# Designing a minibinder for an ArsR family transcriptional regulator

Target sequence: MSATNSDARNRGWQNDDPIDPQAVLAALDDDACRAILEATAEESLTATEVSEKCDIPMSTAYRKVEMLTEAELVDEQVRINTSGKHATEYRKSFDDVLVSVADEGIEIEMTTPETDSGSGYSSTPAVADD

Starting binder: SLPREELLEIRDENGELRDFEPGNFGKGFNVRLTIYDFSKYSEEDRELMFRAIRAFKKLVAAVYANDPEEQRRYLREFAEQSREVRRLLQ

In silico complex, binder last:
Amino acid sequence: MSATNSDARNRGWQNDDPIDPQAVLAALDDDACRAILEATAEESLTATEVSEKCDIPMSTAYRKVEMLTEAELVDEQVRINTSGKHATEYRKSFDDVLVSVADEGIEIEMTTPETDSGSGYSSTPAVADD
Amino acid sequence: SLPREELLEIRDENGELRDFEPGNFGKGFNVRLTIYDFSKYSEEDRELMFRAIRAFKKLVAAVYANDPEEQRRYLREFAEQSREVRRLLQ
Repeated sequence: MSATNSDARNRGWQNDDPIDPQAVLAALDDDACRAILEATAEESLTATEVSEKCDIPMSTAYRKVEMLTEAELVDEQVRINTSGKHATEYRKSFDDVLVSVADEGIEIEMTTPETDSGSGYSSTPAVADD
Repeated sequence: SLPREELLEIRDENGELRDFEPGNFGKGFNVRLTIYDFSKYSEEDRELMFRAIRAFKKLVAAVYANDPEEQRRYLREFAEQSREVRRLLQ
């Protein structure tokens, strides 16, 4: 039983649920999913905004953000506008994805955006600045 | 942030980078795909990355299917993509 979780890149996100490598790769191999990831890299978007920016039908936008959310490639949050209405918005959740195939199985690791990363290996998982 | 050798890696059981050659691989190597923020790549570099993702997806599916002939096929395809990316980065 090892309690050493000093590899922040490896351990910080694997404690909850295992990420499904096939779901991740299916999303990254999908043209619409890739476009959504690009559009949400620096800002959070609702599905309507995704549809507009990526020039895809609303039904496609909903299905693809769901696919991305299930693969843990985007994060969801609630937007409350000045009129009090609620909408779900989506933001790319990672900087890098590492997928490994080895004798003991398939592993996936993701890194999150960092605001003060830079010097060497030492890093605290960064919070995206918006 | 840029396509590099780390983007598409094949490592032996000791963690050493290897090119795929017939006879170079025994048991106990791993294959890694690192996907950087591809929005910062040129269209040509993105295309190479997307082909590598597709090849790696097929390799992973062959592993889940426990199909060694398909695993070797797609490992070879993945290694070819890795060499092409490395040539472009030089």

Every structure and binding outcome here is computed, not measured.

## The loop and helix facing target Arg34 and Glu38

Q: What do Asp37Tyr and Ser39Ile do to the binder's affinity?

A: Predicted affinity decreases. Both loop positions now rest against target Glu38, but binder Ile35 and Ile53 lose their packing with target Val97 and Asp29, respectively, which may outweigh the gain. The starting binder remains the template, the best design so far, from which each variant is made.

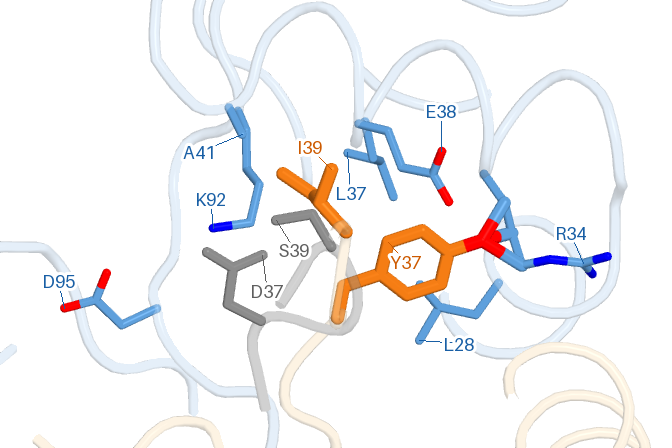
Asp37Tyr and Ser39Ile near target Glu38, Lys92 and Asp95, with old side chains gray, new ones orange and target residues blue. These views use one predicted model apiece and draw its polar contacts as dashes; the text counts only contacts that most of the models share.

Q: Do Phe50Ile and Ile53Trp leave binding unchanged?

A: No, predicted binding drops sharply. In the template's first helix, Phe50 lies against target Arg34, and Ile53 against target Leu28 and Asp29. The variant cannot be placed reliably, perhaps because tryptophan crowds that patch.

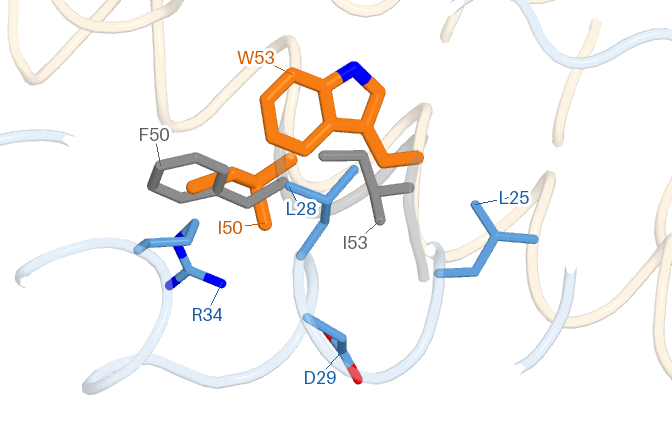
Phe50Ile and Ile53Trp beside target Leu28, Asp29 and Arg34.

Q: Do Phe50His and Ile53Asn compromise recognition of the target?

A: Yes, modelled recognition suffers badly, with no dependable binding mode. These smaller, polar side chains probably cover target Leu28 and the carbon chain of Arg34 poorly.

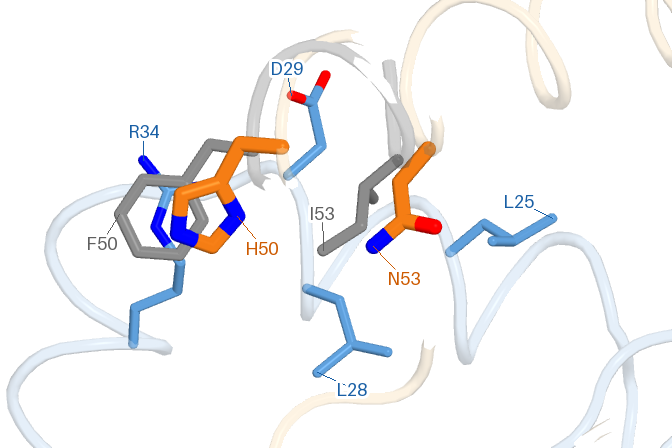
Phe50His and Ile53Asn overlaid on the template's pose, near target Leu28, Asp29 and Arg34.

## The paired strands and the neighbouring helix

Q: Do Asn30Asp, Leu33Val and Phe50Met weaken the interaction?

A: Yes, the predicted interaction weakens. Position 30 stays peripheral, Val33 keeps the backbone hydrogen bond to target Val99, and Met50 reaches target Asp29 as well as Arg34. However, binder Ile35 loses its packing with target Val97, as does Ile53 with target Leu28 and Asp29. New contacts elsewhere apparently fail to compensate.

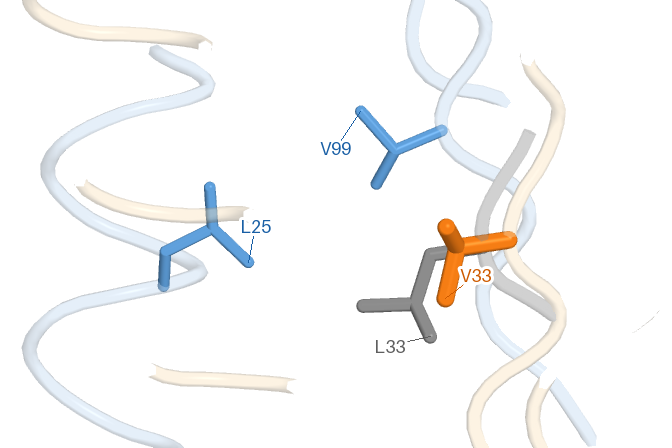
Leu33Val beside target Leu25 and Val99.

Q: Do Val31Arg, Tyr36Phe and Arg46Met help or hurt?

A: They hurt predicted binding greatly, leaving the complex uncertain. In the template, Val31 pairs with the backbone of target Val101, Tyr36 touches target Asp96, and Arg46 forms a salt bridge with target Glu38. Methionine cannot keep that bridge, and arginine at 31 may put a charge in nonpolar surroundings.

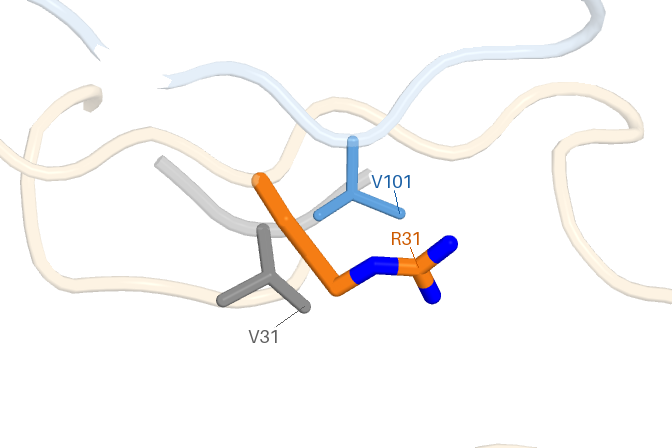
Val31Arg beside target Val101.

Q: Are Leu33Asn, Ile35Tyr and Phe56Trp worth making?

A: Probably not; binding is predicted to fall steeply, and no reliable arrangement emerges. The template's Leu33 and Ile35 pair with the target strand, while Phe56 sits among target Leu25, Val99 and Val101. A polar group and two larger side chains could disrupt this hydrophobic cluster.

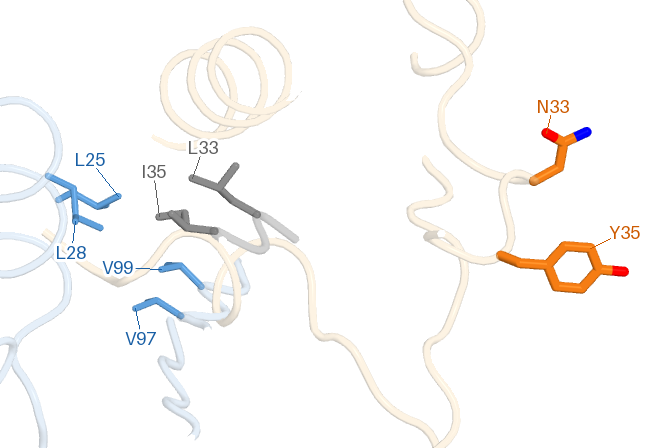
Leu33Asn and Ile35Tyr overlaid on the template's pose, near target Leu28, Val97 and Val99.

Q: How do Leu33Glu, Ile53Thr and Lys57Arg affect binding strength?

A: Computed strength decreases greatly, and the binder's placement is unclear. Arginine could in principle preserve Lys57's salt bridge to target Asp29, so suspicion falls more on a charge beside target Val99 and a smaller, polar residue against target Leu28.

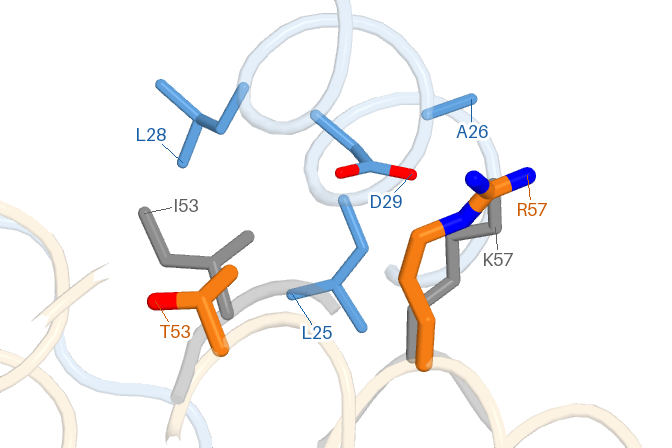
Ile53Thr and Lys57Arg overlaid on the template's pose, near target Leu25, Leu28 and Asp29.

Q: Is binding unchanged by Arg32Leu, Arg54Tyr and Tyr64Gln?

A: No, predicted binding goes far down. The template's Arg32 lies across target Leu98 and Ser100, Arg54 bridges to target Asp29, and Tyr64 covers target Gln22 and Ile106. Losing a charge pair and an aromatic cover may matter, but there is no trustworthy structure to check.

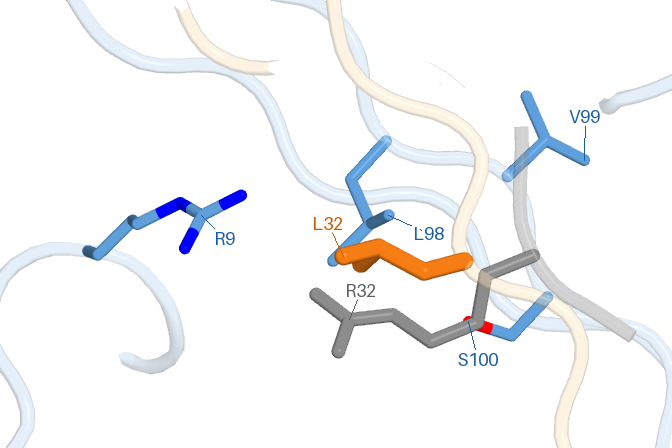
Arg32Leu overlaid on the template's pose, near target Leu98 and Ser100.

## The helix over target Leu25 and Val101

Q: Do Val31Ser, Arg32Phe and Phe56Tyr compromise recognition?

A: Yes, predicted recognition is severely compromised, with no convincing fit. Two edits alter the binder strand running along target Leu98 to Val101. The third adds a hydroxyl that may be costly to bury among target Leu25, Val99 and Val101.

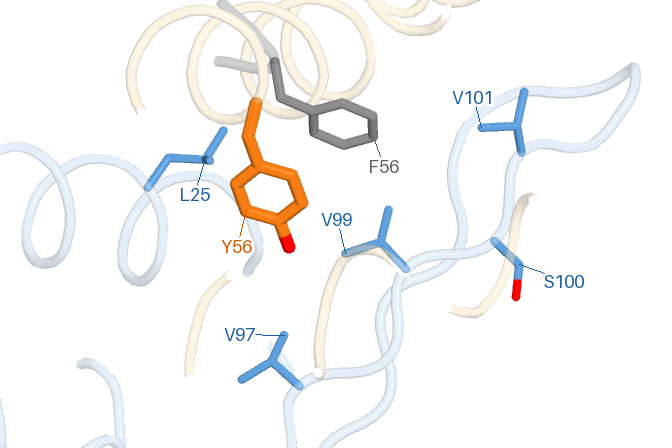
Phe56Tyr among target Leu25, Val99 and Val101.

Q: Do Ser39Ala, Phe56Met and Gln81Ile weaken the interaction?

A: No, the modelled interaction tightens, and this variant becomes the template. Met56 keeps phenylalanine's contacts with target Leu25, Val99 and Val101. Binder Leu59 now reaches target Val101, although Ile35 loses target Leu28. Ala39, like serine, only grazes target Glu38, and position 81 makes no lasting contact. Flexible methionine may fit the hydrophobic patch better, but its contribution is not isolated.

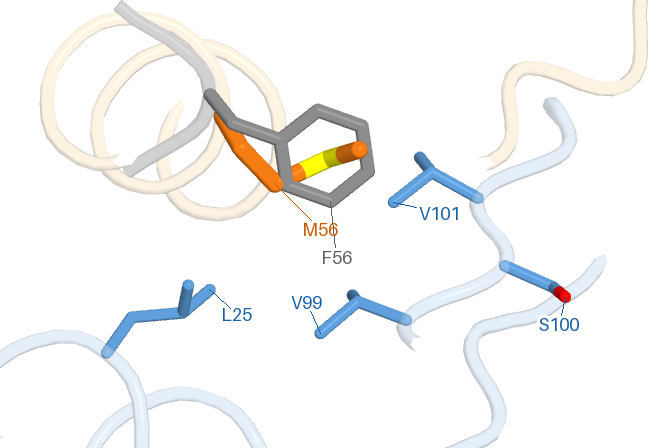
Phe56Met among target Leu25, Val99 and Val101.

Q: Do Thr34Glu, Phe50Gln and Lys57Ile help or hurt?

A: They hurt predicted binding. Glu34 gains packing with target Leu98, but Gln50 only brushes target Arg34, where the ring sits in the template. Ile57 still touches target Leu25 and Asp29 but loses the salt bridge, suggesting that packing alone may not replace charge pairing.

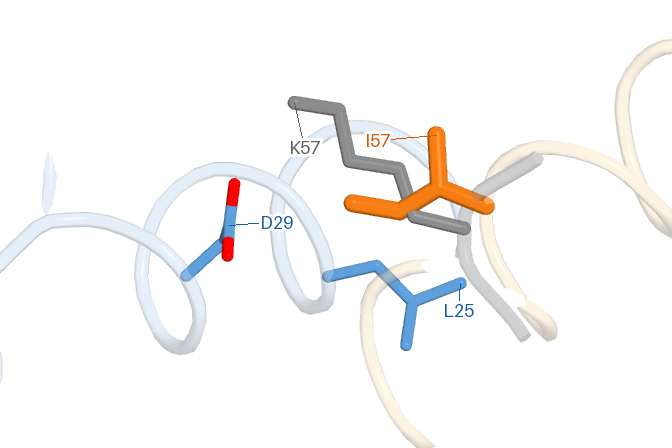
Lys57Ile beside target Leu25 and Asp29.

Q: Is it worth introducing Ser1His, Leu33Met and Val60Tyr?

A: Probably not; binding is expected to fall. Position 1 stays off the interface, while Met33 loses the backbone bond to target Val99. Tyr60 trades target Leu25 for Gln22, and binder Val63 and Tyr64 both lose target Ile106, as though the larger ring props the helix away.

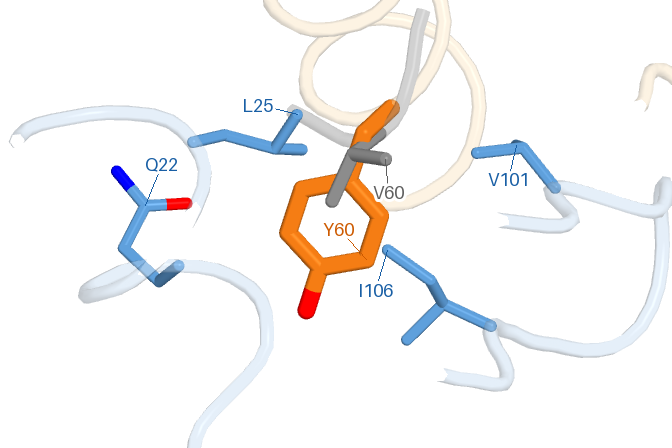
Val60Tyr near target Gln22, Leu25 and Ile106.

## The helical face and its surroundings

Q: What impact do Glu6Lys and Tyr74Arg have on binding strength?

A: Predicted strength increases, and both edits enter the template. Neither position holds a stable target contact before or after. Elsewhere, binder Asp37 gains a salt bridge to target Lys92 and a backbone bond to target Asp95, despite approaching its like charge. The contacts do not explain how the edits cause this.

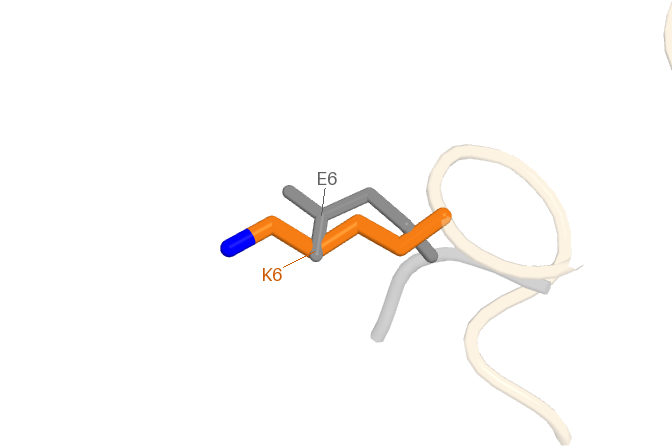
Glu6Lys, with no target residue close enough to draw.

Q: Do Phe50Tyr, Met56Phe and Tyr64Leu leave binding unchanged?

A: No, computed binding goes down. All three positions keep their target partners, but binder Leu59 loses target Val101. That contact comes and goes with Met56, which supports a preference for methionine without clearing the other edits.

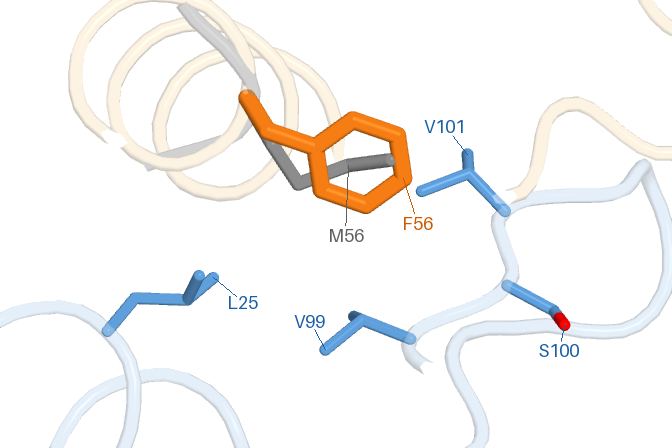
Met56Phe among target Leu25, Val99 and Val101.

Q: Do Phe38Asp, Arg54Glu and Lys57Ala compromise recognition?

A: Yes, predicted recognition deteriorates greatly. Asp38 gives up the ring's packing against target Arg34, Leu37 and Glu38. Both salt bridges to target Asp29 vanish, and Glu54 puts a negative charge beside it, probably adding repulsion.

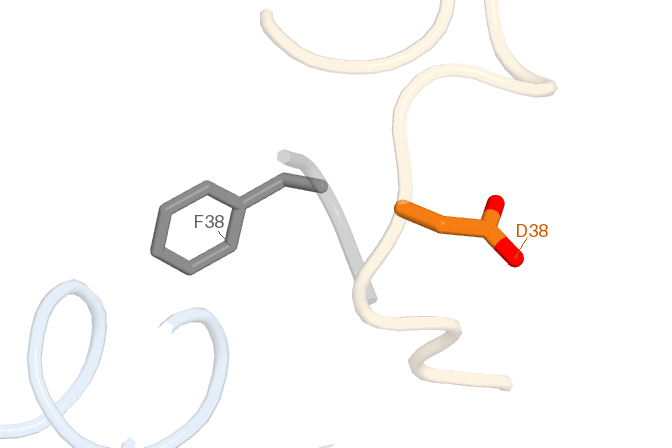
Phe38Asp, with the old binder overlaid on the new pose and no target residue near enough to draw.

Q: Do Phe20Tyr, Ile81Gln and Leu88Glu weaken the interaction?

A: No, the predicted interaction tightens, and these edits are kept, restoring the original Gln81. None of the positions touches the target consistently. Binder Val60 gains target Gln22, while some contacts disappear, including Asp37's backbone bond to target Asp95. A more polar binder surface may help, but the contacts offer no clear explanation.

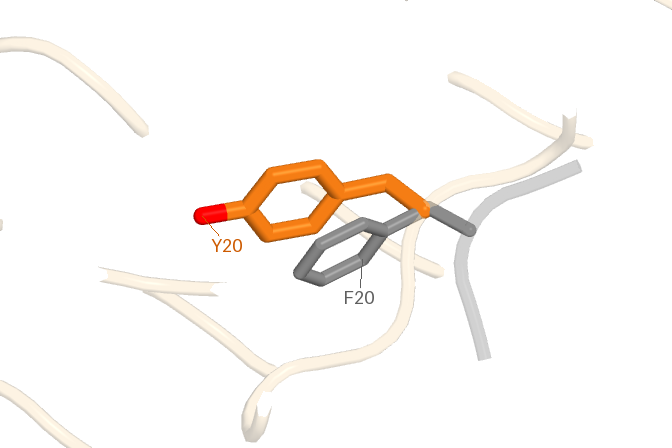
Phe20Tyr, with the old binder superimposed on the new pose and no target residue close enough to show.

## What this target wants

That variant is the best overall, predicted to bind far better than the starting binder. It carries Glu6Lys, Phe20Tyr, Ser39Ala, Phe56Met, Tyr74Arg and Leu88Glu.

Final binder: SLPREKLLEIRDENGELRDYEPGNFGKGFNVRLTIYDFAKYSEEDRELMFRAIRAMKKLVAAVYANDPEEQRRRLREFAEQSREVRRELQ

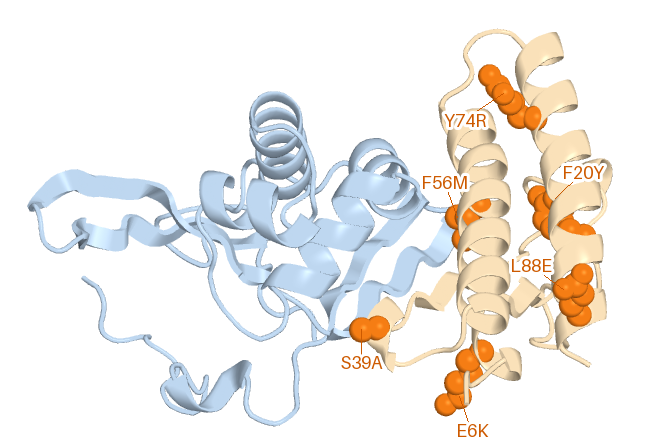
The final complex, with the target pale blue, the binder pale orange and side chains that differ from the start as orange spheres.

The predictions favor a binder strand with nonpolar Val31, Leu33 and Ile35 pairing through its backbone with target Val101, Val99 and Val97. Alongside it, binder Ile53, Met56, Leu59, Val60 and Val63 supply moderately sized hydrophobic side chains for the surface around target Leu25, Leu28, Val101 and Ile106.

At the edges, they favor aromatic Phe38 and Phe50 against target Arg34, and Tyr64 over target Gln22 and Ile106. Positive Arg54 and Lys57 complement target Asp29, and negative Asp37 complements target Lys92.

They disfavor variants with polar residues at binder positions 31, 33 or 53, larger rings at 35, 53, 56 or 60, or lost positive charge near target Asp29. Because every variant combines edits, each single-position preference remains an inference.